Researcher: The target is a DUF177 domain-containing protein from Chloroflexota: MYYNVSSLNNEKIGSNREWFIDSVNLKYSDLGLVQIKSGNFKLIKTDKGVWVVGSLKIVINMDCIRCLSQLDVCMDINIDEEYRYDYFTDDKFDDNFIIDDSNHLSLKECLREYIFVTSPMKPVCNKICKL

The starting design is an 89-residue minibinder: MRRYRRVRLFLQDPDGRIIKRGVADRPPPEALREFLRRNLGREPPRPLARLFQGDPDFPFARLIDLGRRRYALRRPFDGHYVAVIYRRQ

Co-folded model of the target and the binder:
Amino acid sequence: MYYNVSSLNNEKIGSNREWFIDSVNLKYSDLGLVQIKSGNFKLIKTDKGVWVVGSLKIVINMDCIRCLSQLDVCMDINIDEEYRYDYFTDDKFDDNFIIDDSNHLSLKECLREYIFVTSPMKPVCNKICKL
Amino acid sequence: MRRYRRVRLFLQDPDGRIIKRGVADRPPPEALREFLRRNLGREPPRPLARLFQGDPDFPFARLIDLGRRRYALRRPFDGHYVAVIYRRQ
């Protein structure tokens, strides 16, 4: 899931764009299918890149730890991360948060990390998604 | 403007919702200790380094291998959950 931030390149620090997501699916080799039901982000120009602040409503599939049946888990994820243009990074900067030479940033790996730290540690059948 | 660093920290309510965030440019055990002090007013009762060395104290803590030398530590602490995302050299 890529976003072109070229429109911010000529703007003042603190300039922003709002960005809405409606019904997008992502596949991960380890998480499987992740359904993004909705999302709303603000993209804010910083001195070295773009600050991404927003929220996502997602559905993932997990196995119930009691009966091992499949269940859908609804999650509200709040992202707050700073991306940097490639020329402001060094070899120790996190490459998941780099804006590439085409002025695209990707939320895919960022979202994967948030899912791993936000998902239920003990999923059970009574966590049915109510969206 | 939020300052970004290599170690990312999250304080979560019992439902997993993020209620506080931190970023630090220091070793993960020291970063976590400062984060807990700042946000909960608590000193951990002992050194935290063993959690990041893969101590098998399950279900007390969970160390998640994210690939590409990235790790997430999650554990309950003081009626909350804490999560730390970090990279090894």

Where do they meet?

Modeller: The binder's sheet lies against target helix residues R112 to T118, flanked by the target's acidic K92–F97 loop, strand residues N78 to E81, and M121. All structures and binding effects here are computed, not measured.

Researcher: Step 1 is R74M, in the binder's fourth strand. The arginine hydrogen-bonds to the target backbone at V117 and S119 and lies against V117, T118 and M121. Where does the variant land?

Modeller: Below the starting design in predicted binding, so that remains the incumbent. Methionine keeps only the contact with target V117, and its side chain cannot donate the hydrogen bonds that probably anchor this end.

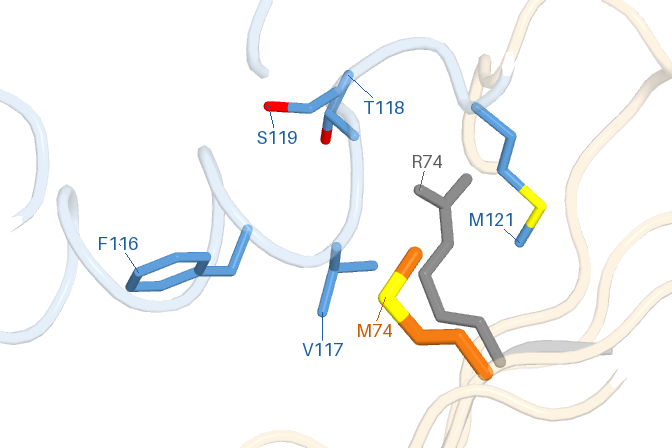
R74M beside target F116 to S119 and M121, with the old side chain gray, the new orange and the target blue. Dashes in these pictures mark polar contacts in a single prediction; the discussion ignores those that don't recur across predictions.

Researcher: Step 2 is R68D. This loop arginine pairs with target D95 and hydrogen-bonds to N96. Does recognition improve?

Modeller: No, predicted recognition worsens. Aspartate finds no lasting partner, and its negative charge probably suits this acidic neighbourhood poorly.

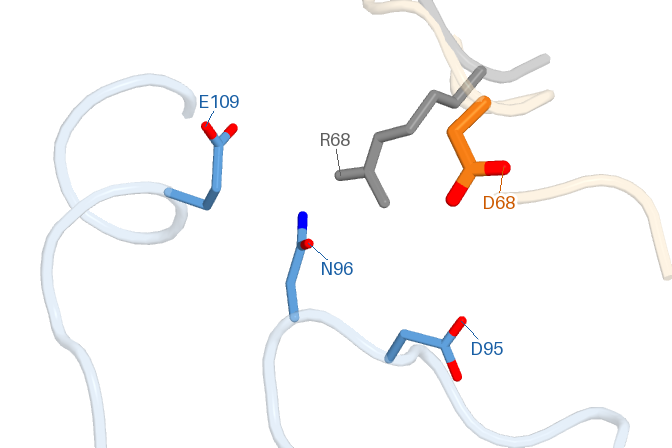
R68D with target D95, N96 and E109.

Researcher: Step 3 is I85V, where the fifth strand rests on target E113 and V117. What happens to complex formation?

Modeller: It is predicted to be disfavoured. Valine, one carbon shorter, only grazes both residues, suggesting that isoleucine's reach matters.

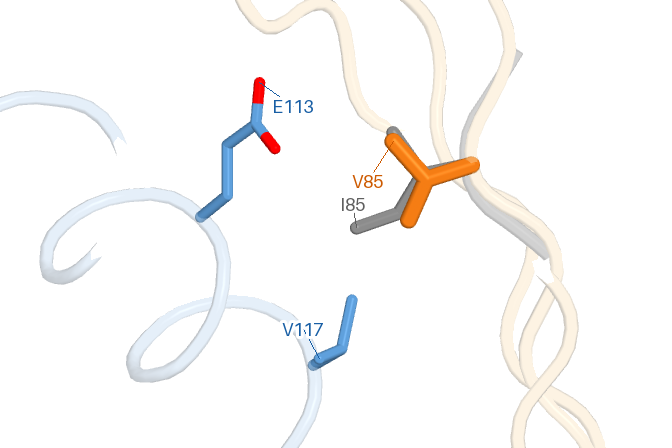
I85V with target E113 and V117.

Researcher: Step 4 is R8L/F10A/R21L. Binder R8 pairs with target E81 and E113 and touches F97, F10 leans on Y114, and R21 meets D80 and the N78 backbone. How does it stack up?

Modeller: Far behind in predicted binding, with no reliable placement on the target. Losing two charges and a ring plausibly strips this side of its grip, but no single mutation can be blamed.

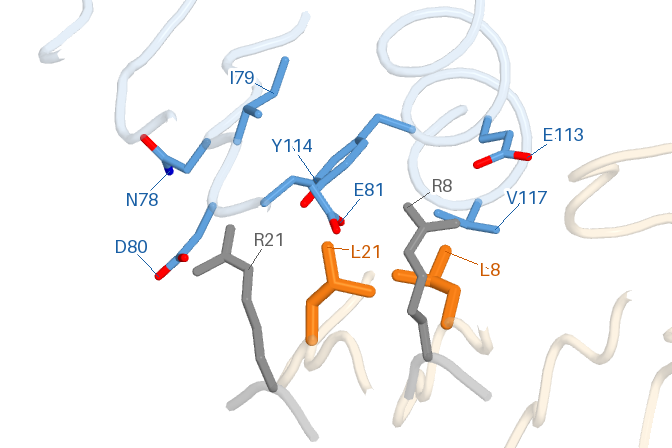
R8L and R21L, laid onto the earlier design's pose, near target N78 to E81, E113, Y114 and V117.

Researcher: Step 5 is F60D, at a loop position without lasting target contact. Does it weaken the interaction?

Modeller: No, the interaction is predicted to tighten, making this the incumbent. Aspartate merely brushes target M121, while binder R21 gains a hydrogen bond to target Y114. These contacts don't clearly explain the gain.

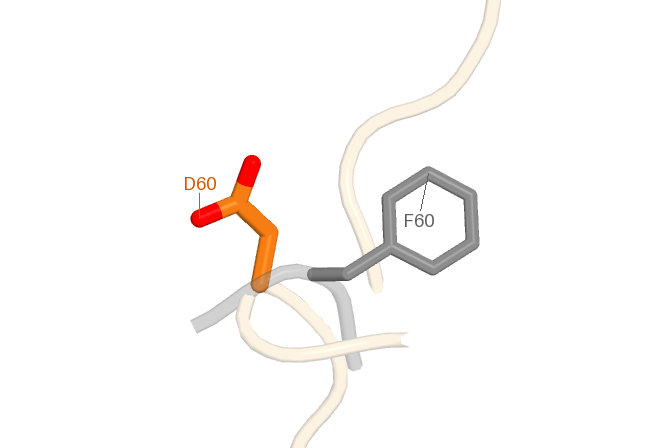
F60D, with no target residue close enough to draw.

Researcher: Step 6 is L66F, in the third strand. Leucine sits against target F116, and its backbone hydrogen-bonds to R112. Above or below the incumbent?

Modeller: Far below, the prediction says. Phenylalanine keeps both contacts and adds target E113, so lost contacts don't explain it. The ring may be too bulky to seat well.

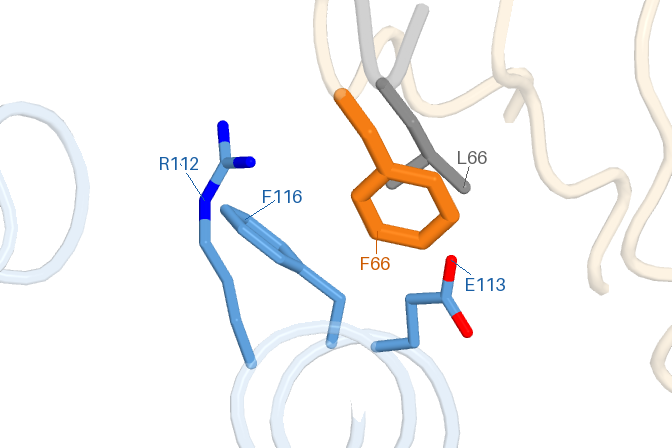
L66F with target R112, E113 and F116.

Researcher: Step 7 is R21N/R68H/R70F. Binder R21 contacts target N78, D80 and Y114, R68 bonds to N96, and R70 pairs with E113. Is the target recognised better?

Modeller: No, predicted recognition is much worse. Binder N21 retains only the bond to target Y114, H68 has no stable partner, and F70 lies against D94. Removing three positive charges from an acidic site is a likely collective cause.

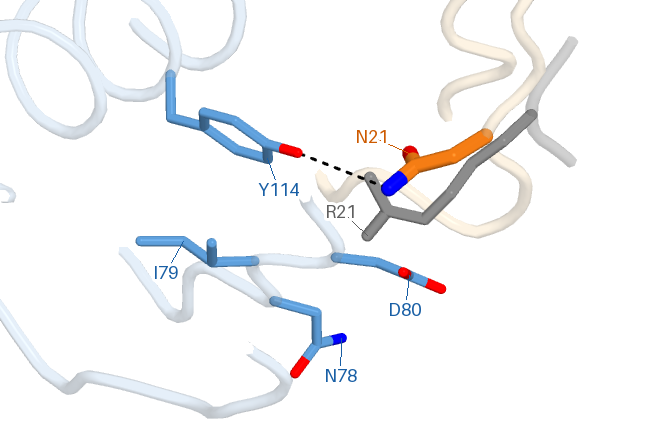
R21N with target N78, I79, D80 and Y114.

Researcher: Step 8 is R75L, at a fourth-strand position that doesn't engage the target. What is the outlook for the complex?

Modeller: Formation is predicted to be favoured, and R75L joins F60D in the incumbent. Leucine makes no lasting contact either, but neighbouring R74 gains a bond to the target's F116 backbone, and binder I18 reaches target T118. The benefit may be indirect, through how the strand sits.

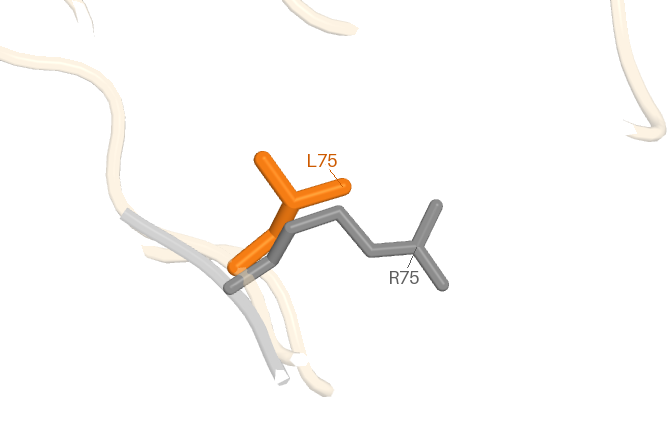
R75L, with no target residue within drawing range.

Researcher: Step 9 is R2V/F10V/R74K. Binder R2 has no stable partner, F10 touches target Y114, and R74 bonds to the backbone of F116, V117 and S119. Ahead or behind?

Modeller: Far behind in the prediction, with no dependable pose. Lysine keeps the charge but lacks arginine's broad hydrogen-bonding group, and valine lacks the ring. Either could contribute.

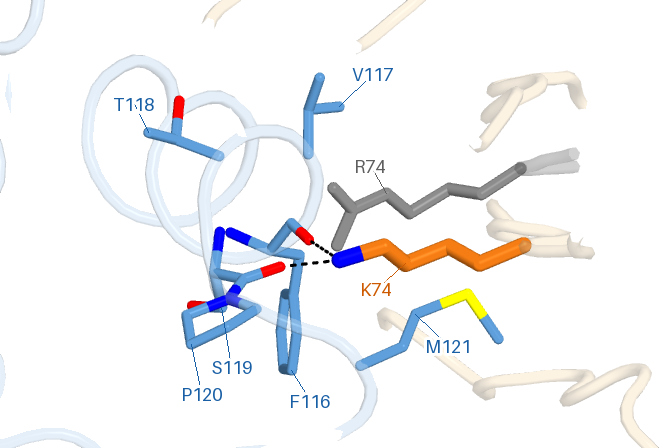
R74K with target F116 to M121.

Researcher: Step 10 is I18M/R68N/R70P. Binder I18 rests on target Y114 and T118, R68 bonds to N96, and R70 pairs with D94 and E113. Does the interaction weaken?

Modeller: Yes, it is predicted to. Methionine preserves both contacts, but asparagine loses target N96 and proline only skims E113. The lost salt bridges and a proline within a strand are suspects, though neither is isolated.

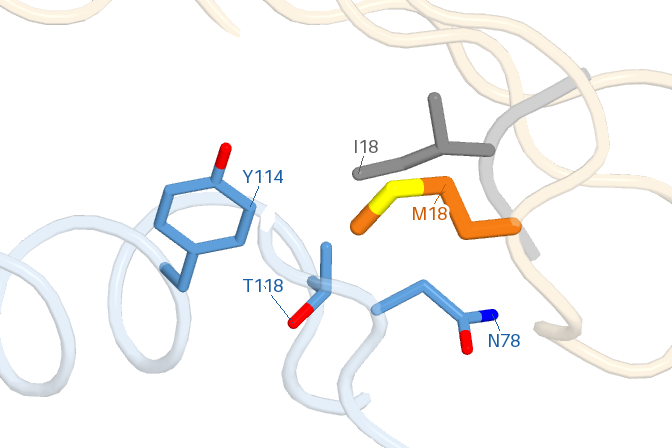
I18M with target N78, Y114 and T118.

Researcher: Step 11 is D65P, at a third-strand residue with no regular target contact. Where does that land?

Modeller: On par in predicted binding, so the incumbent stays. Proline doesn't engage the target either, and binder I18 and R74 lose target T118 at no evident cost.

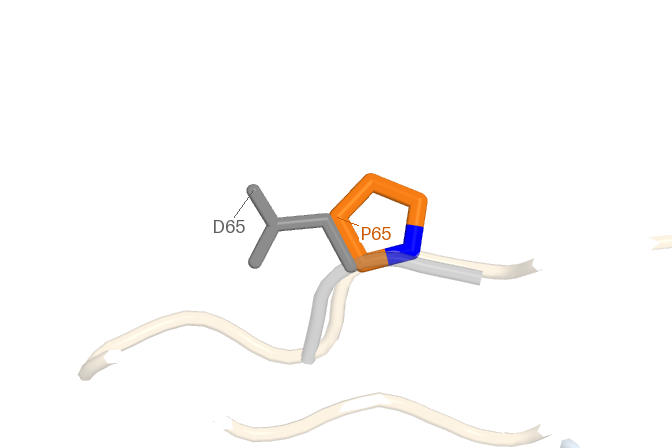
D65P, with no target residue near enough to show.

Researcher: Step 12 is F10Y, adding a hydroxyl to the first-strand ring that leans on target Y114. Does recognition benefit?

Modeller: No, it is predicted to worsen. Tyrosine hydrogen-bonds to target E81 but gives up Y114. The new bond apparently doesn't repay the lost aromatic packing.

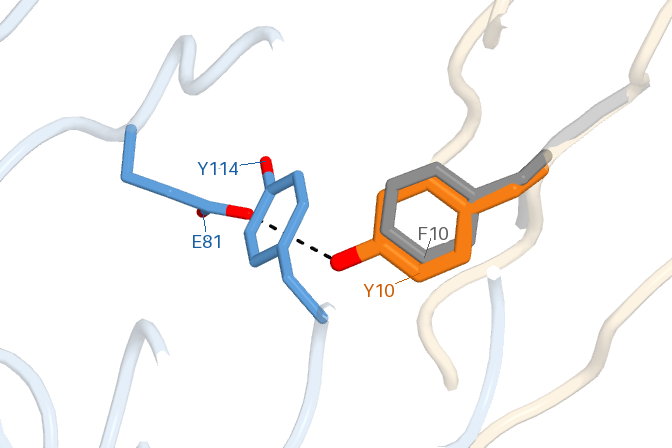
F10Y with target E81 and Y114.

Researcher: Step 13 is R68P. In this incumbent, the arginine's only partner is target N96. How is complex formation affected?

Modeller: It is predicted to be essentially unaffected, and the incumbent stands. The hydrogen bond disappears and seems dispensable, suggesting that R68D suffered more from adding negative charge than from losing this bond.

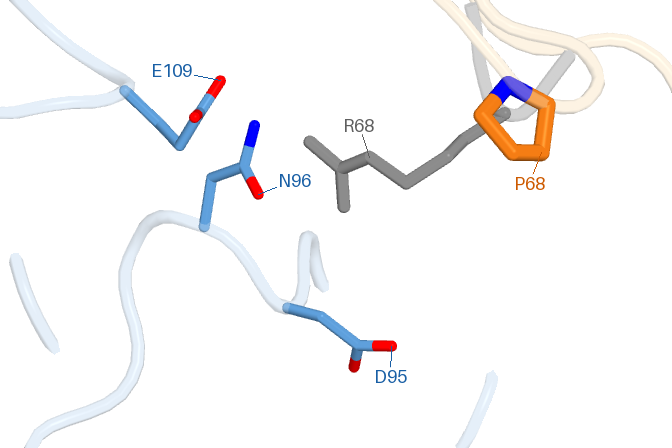
R68P with target D95, N96 and E109.

Researcher: Step 14 is G22E/A24V/A72L. Binder G22 and A24, in the second strand, have no lasting target contacts, and A72, in the fourth, just reaches target V117. How does it compare?

Modeller: Ahead in predicted binding, so all three carry forward. Binder E22 and V24 still don't engage, but L72 packs against target F116 and V117, and binder F10 and I18 also gain V117. Fuller hydrophobic packing is plausible as the cause, although A72L alone can't be credited.

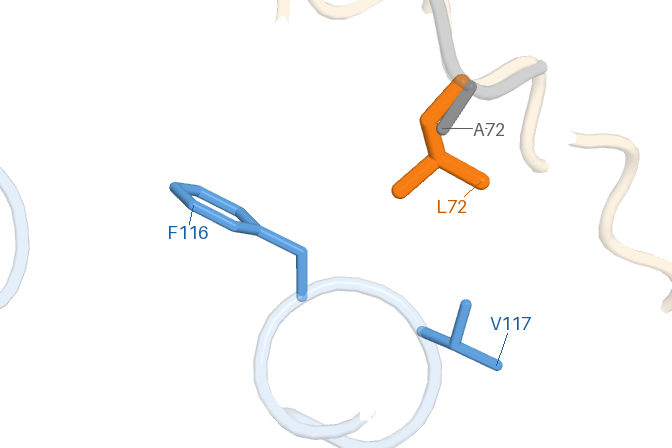
A72L with target F116 and V117.

Researcher: Step 15 is Y71F, at a fourth-strand residue without a target partner. Any weakening?

Modeller: No, the predicted interaction is essentially unchanged, as is the incumbent. Phenylalanine has no partner either, so the hydroxyl seems unimportant for binding.

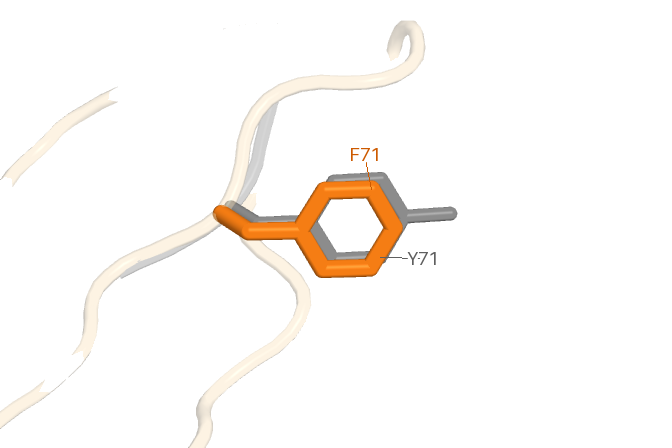
Y71F, with no target residue close enough to draw.

Researcher: Step 16 is R17K, at a loop arginine paired with target D76. Where does it fall?

Modeller: About level in the prediction, and it isn't kept. Lysine loses the salt bridge and only brushes target N78, so that pairing probably contributes little.

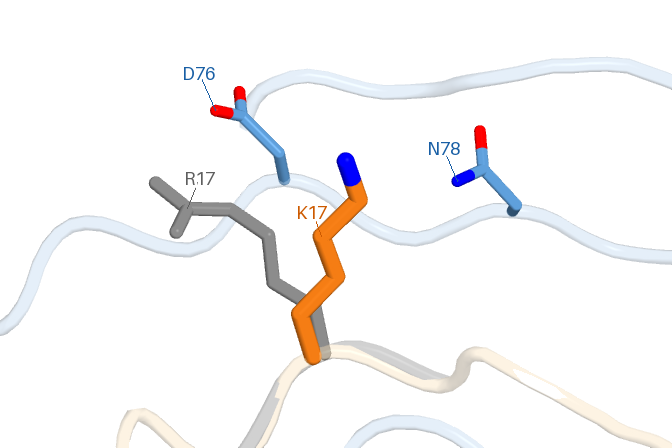
R17K with target D76 and N78.

Researcher: Step 17 is F10I. The ring now contacts both target Y114 and V117. Does recognition improve?

Modeller: No, it is predicted to worsen greatly. Isoleucine retains target V117 but loses Y114, while binder R8 loses its salt bridge to target E113. Together with F10Y, this suggests a need for a ring without a polar tip.

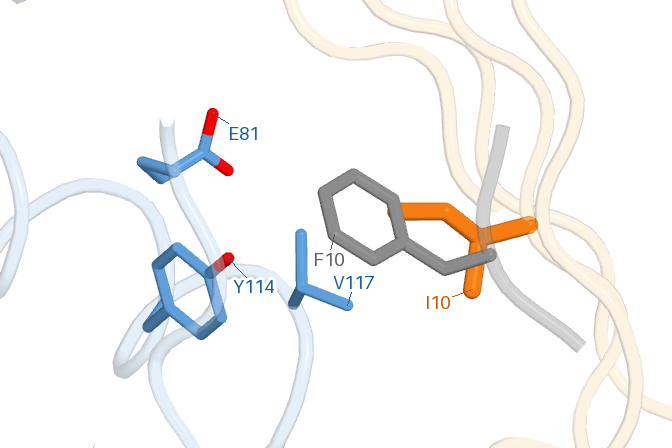
F10I with target E81, Y114 and V117.

Researcher: Step 18 is L66D. Leucine still lies against target F116, with its backbone bonded to R112. What becomes of complex formation?

Modeller: It is predicted to be strongly disfavoured. Aspartate holds neither contact, and binder I64 takes over the backbone bond to target R112. With L66F also far behind, this spot seems to need a medium-sized hydrophobic side chain.

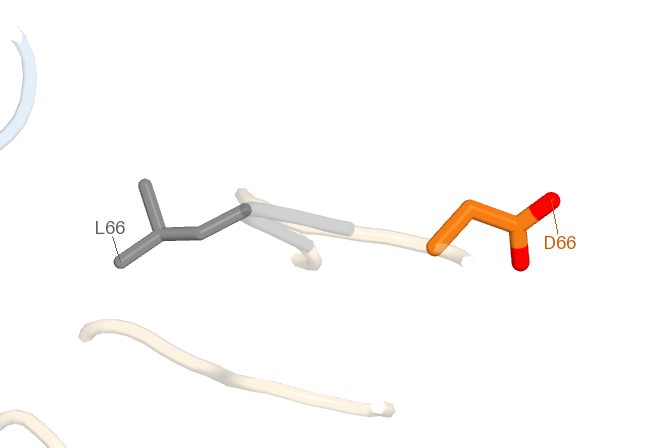
L66D, with the old binder laid onto the new pose and no target residue close enough to draw.

Researcher: Which design is best overall?

Modeller: The step 14 design, G22E/A24V/F60D/A72L/R75L, which has a confidently modelled interface and far better predicted binding than the start: MRRYRRVRLFLQDPDGRIIKREVVDRPPPEALREFLRRNLGREPPRPLARLFQGDPDFPDARLIDLGRRRYLLRLPFDGHYVAVIYRRQ

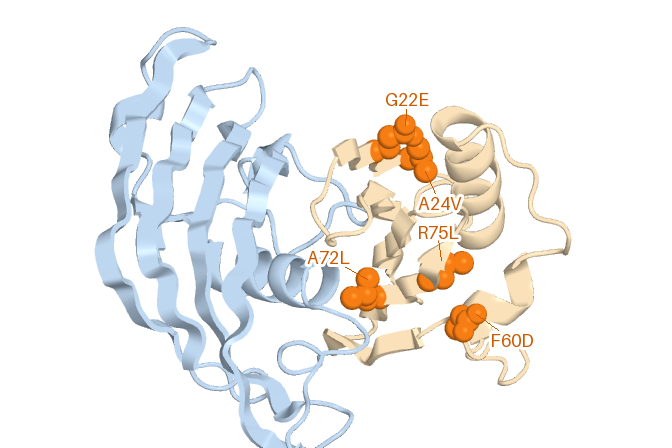
The final complex, target pale blue and binder pale orange, with side chains that differ from the start as orange spheres.

Researcher: What does this target want from a binder?

Modeller: The predictions favour close hydrophobic packing on target Y114, F116 and V117: phenylalanine at binder position 10, leucine at 66, isoleucine at 85 and probably leucine at 72. They favour arginine at binder 74, bonding to the target backbone around V117. Binder R8, R21 and R70 meet target E81, E113 and D94 and look worth keeping, though the evidence comes only from combined mutations. D60 and L75 are favoured despite little direct contact, while binder positions 17, 65, 68 and 71 tolerate some change.

The predictions argue against tyrosine or isoleucine at binder 10, an aromatic or acidic side chain at 66, a shorter one at 85, methionine at 74, negative charge at 68, and removing several interface arginines at once.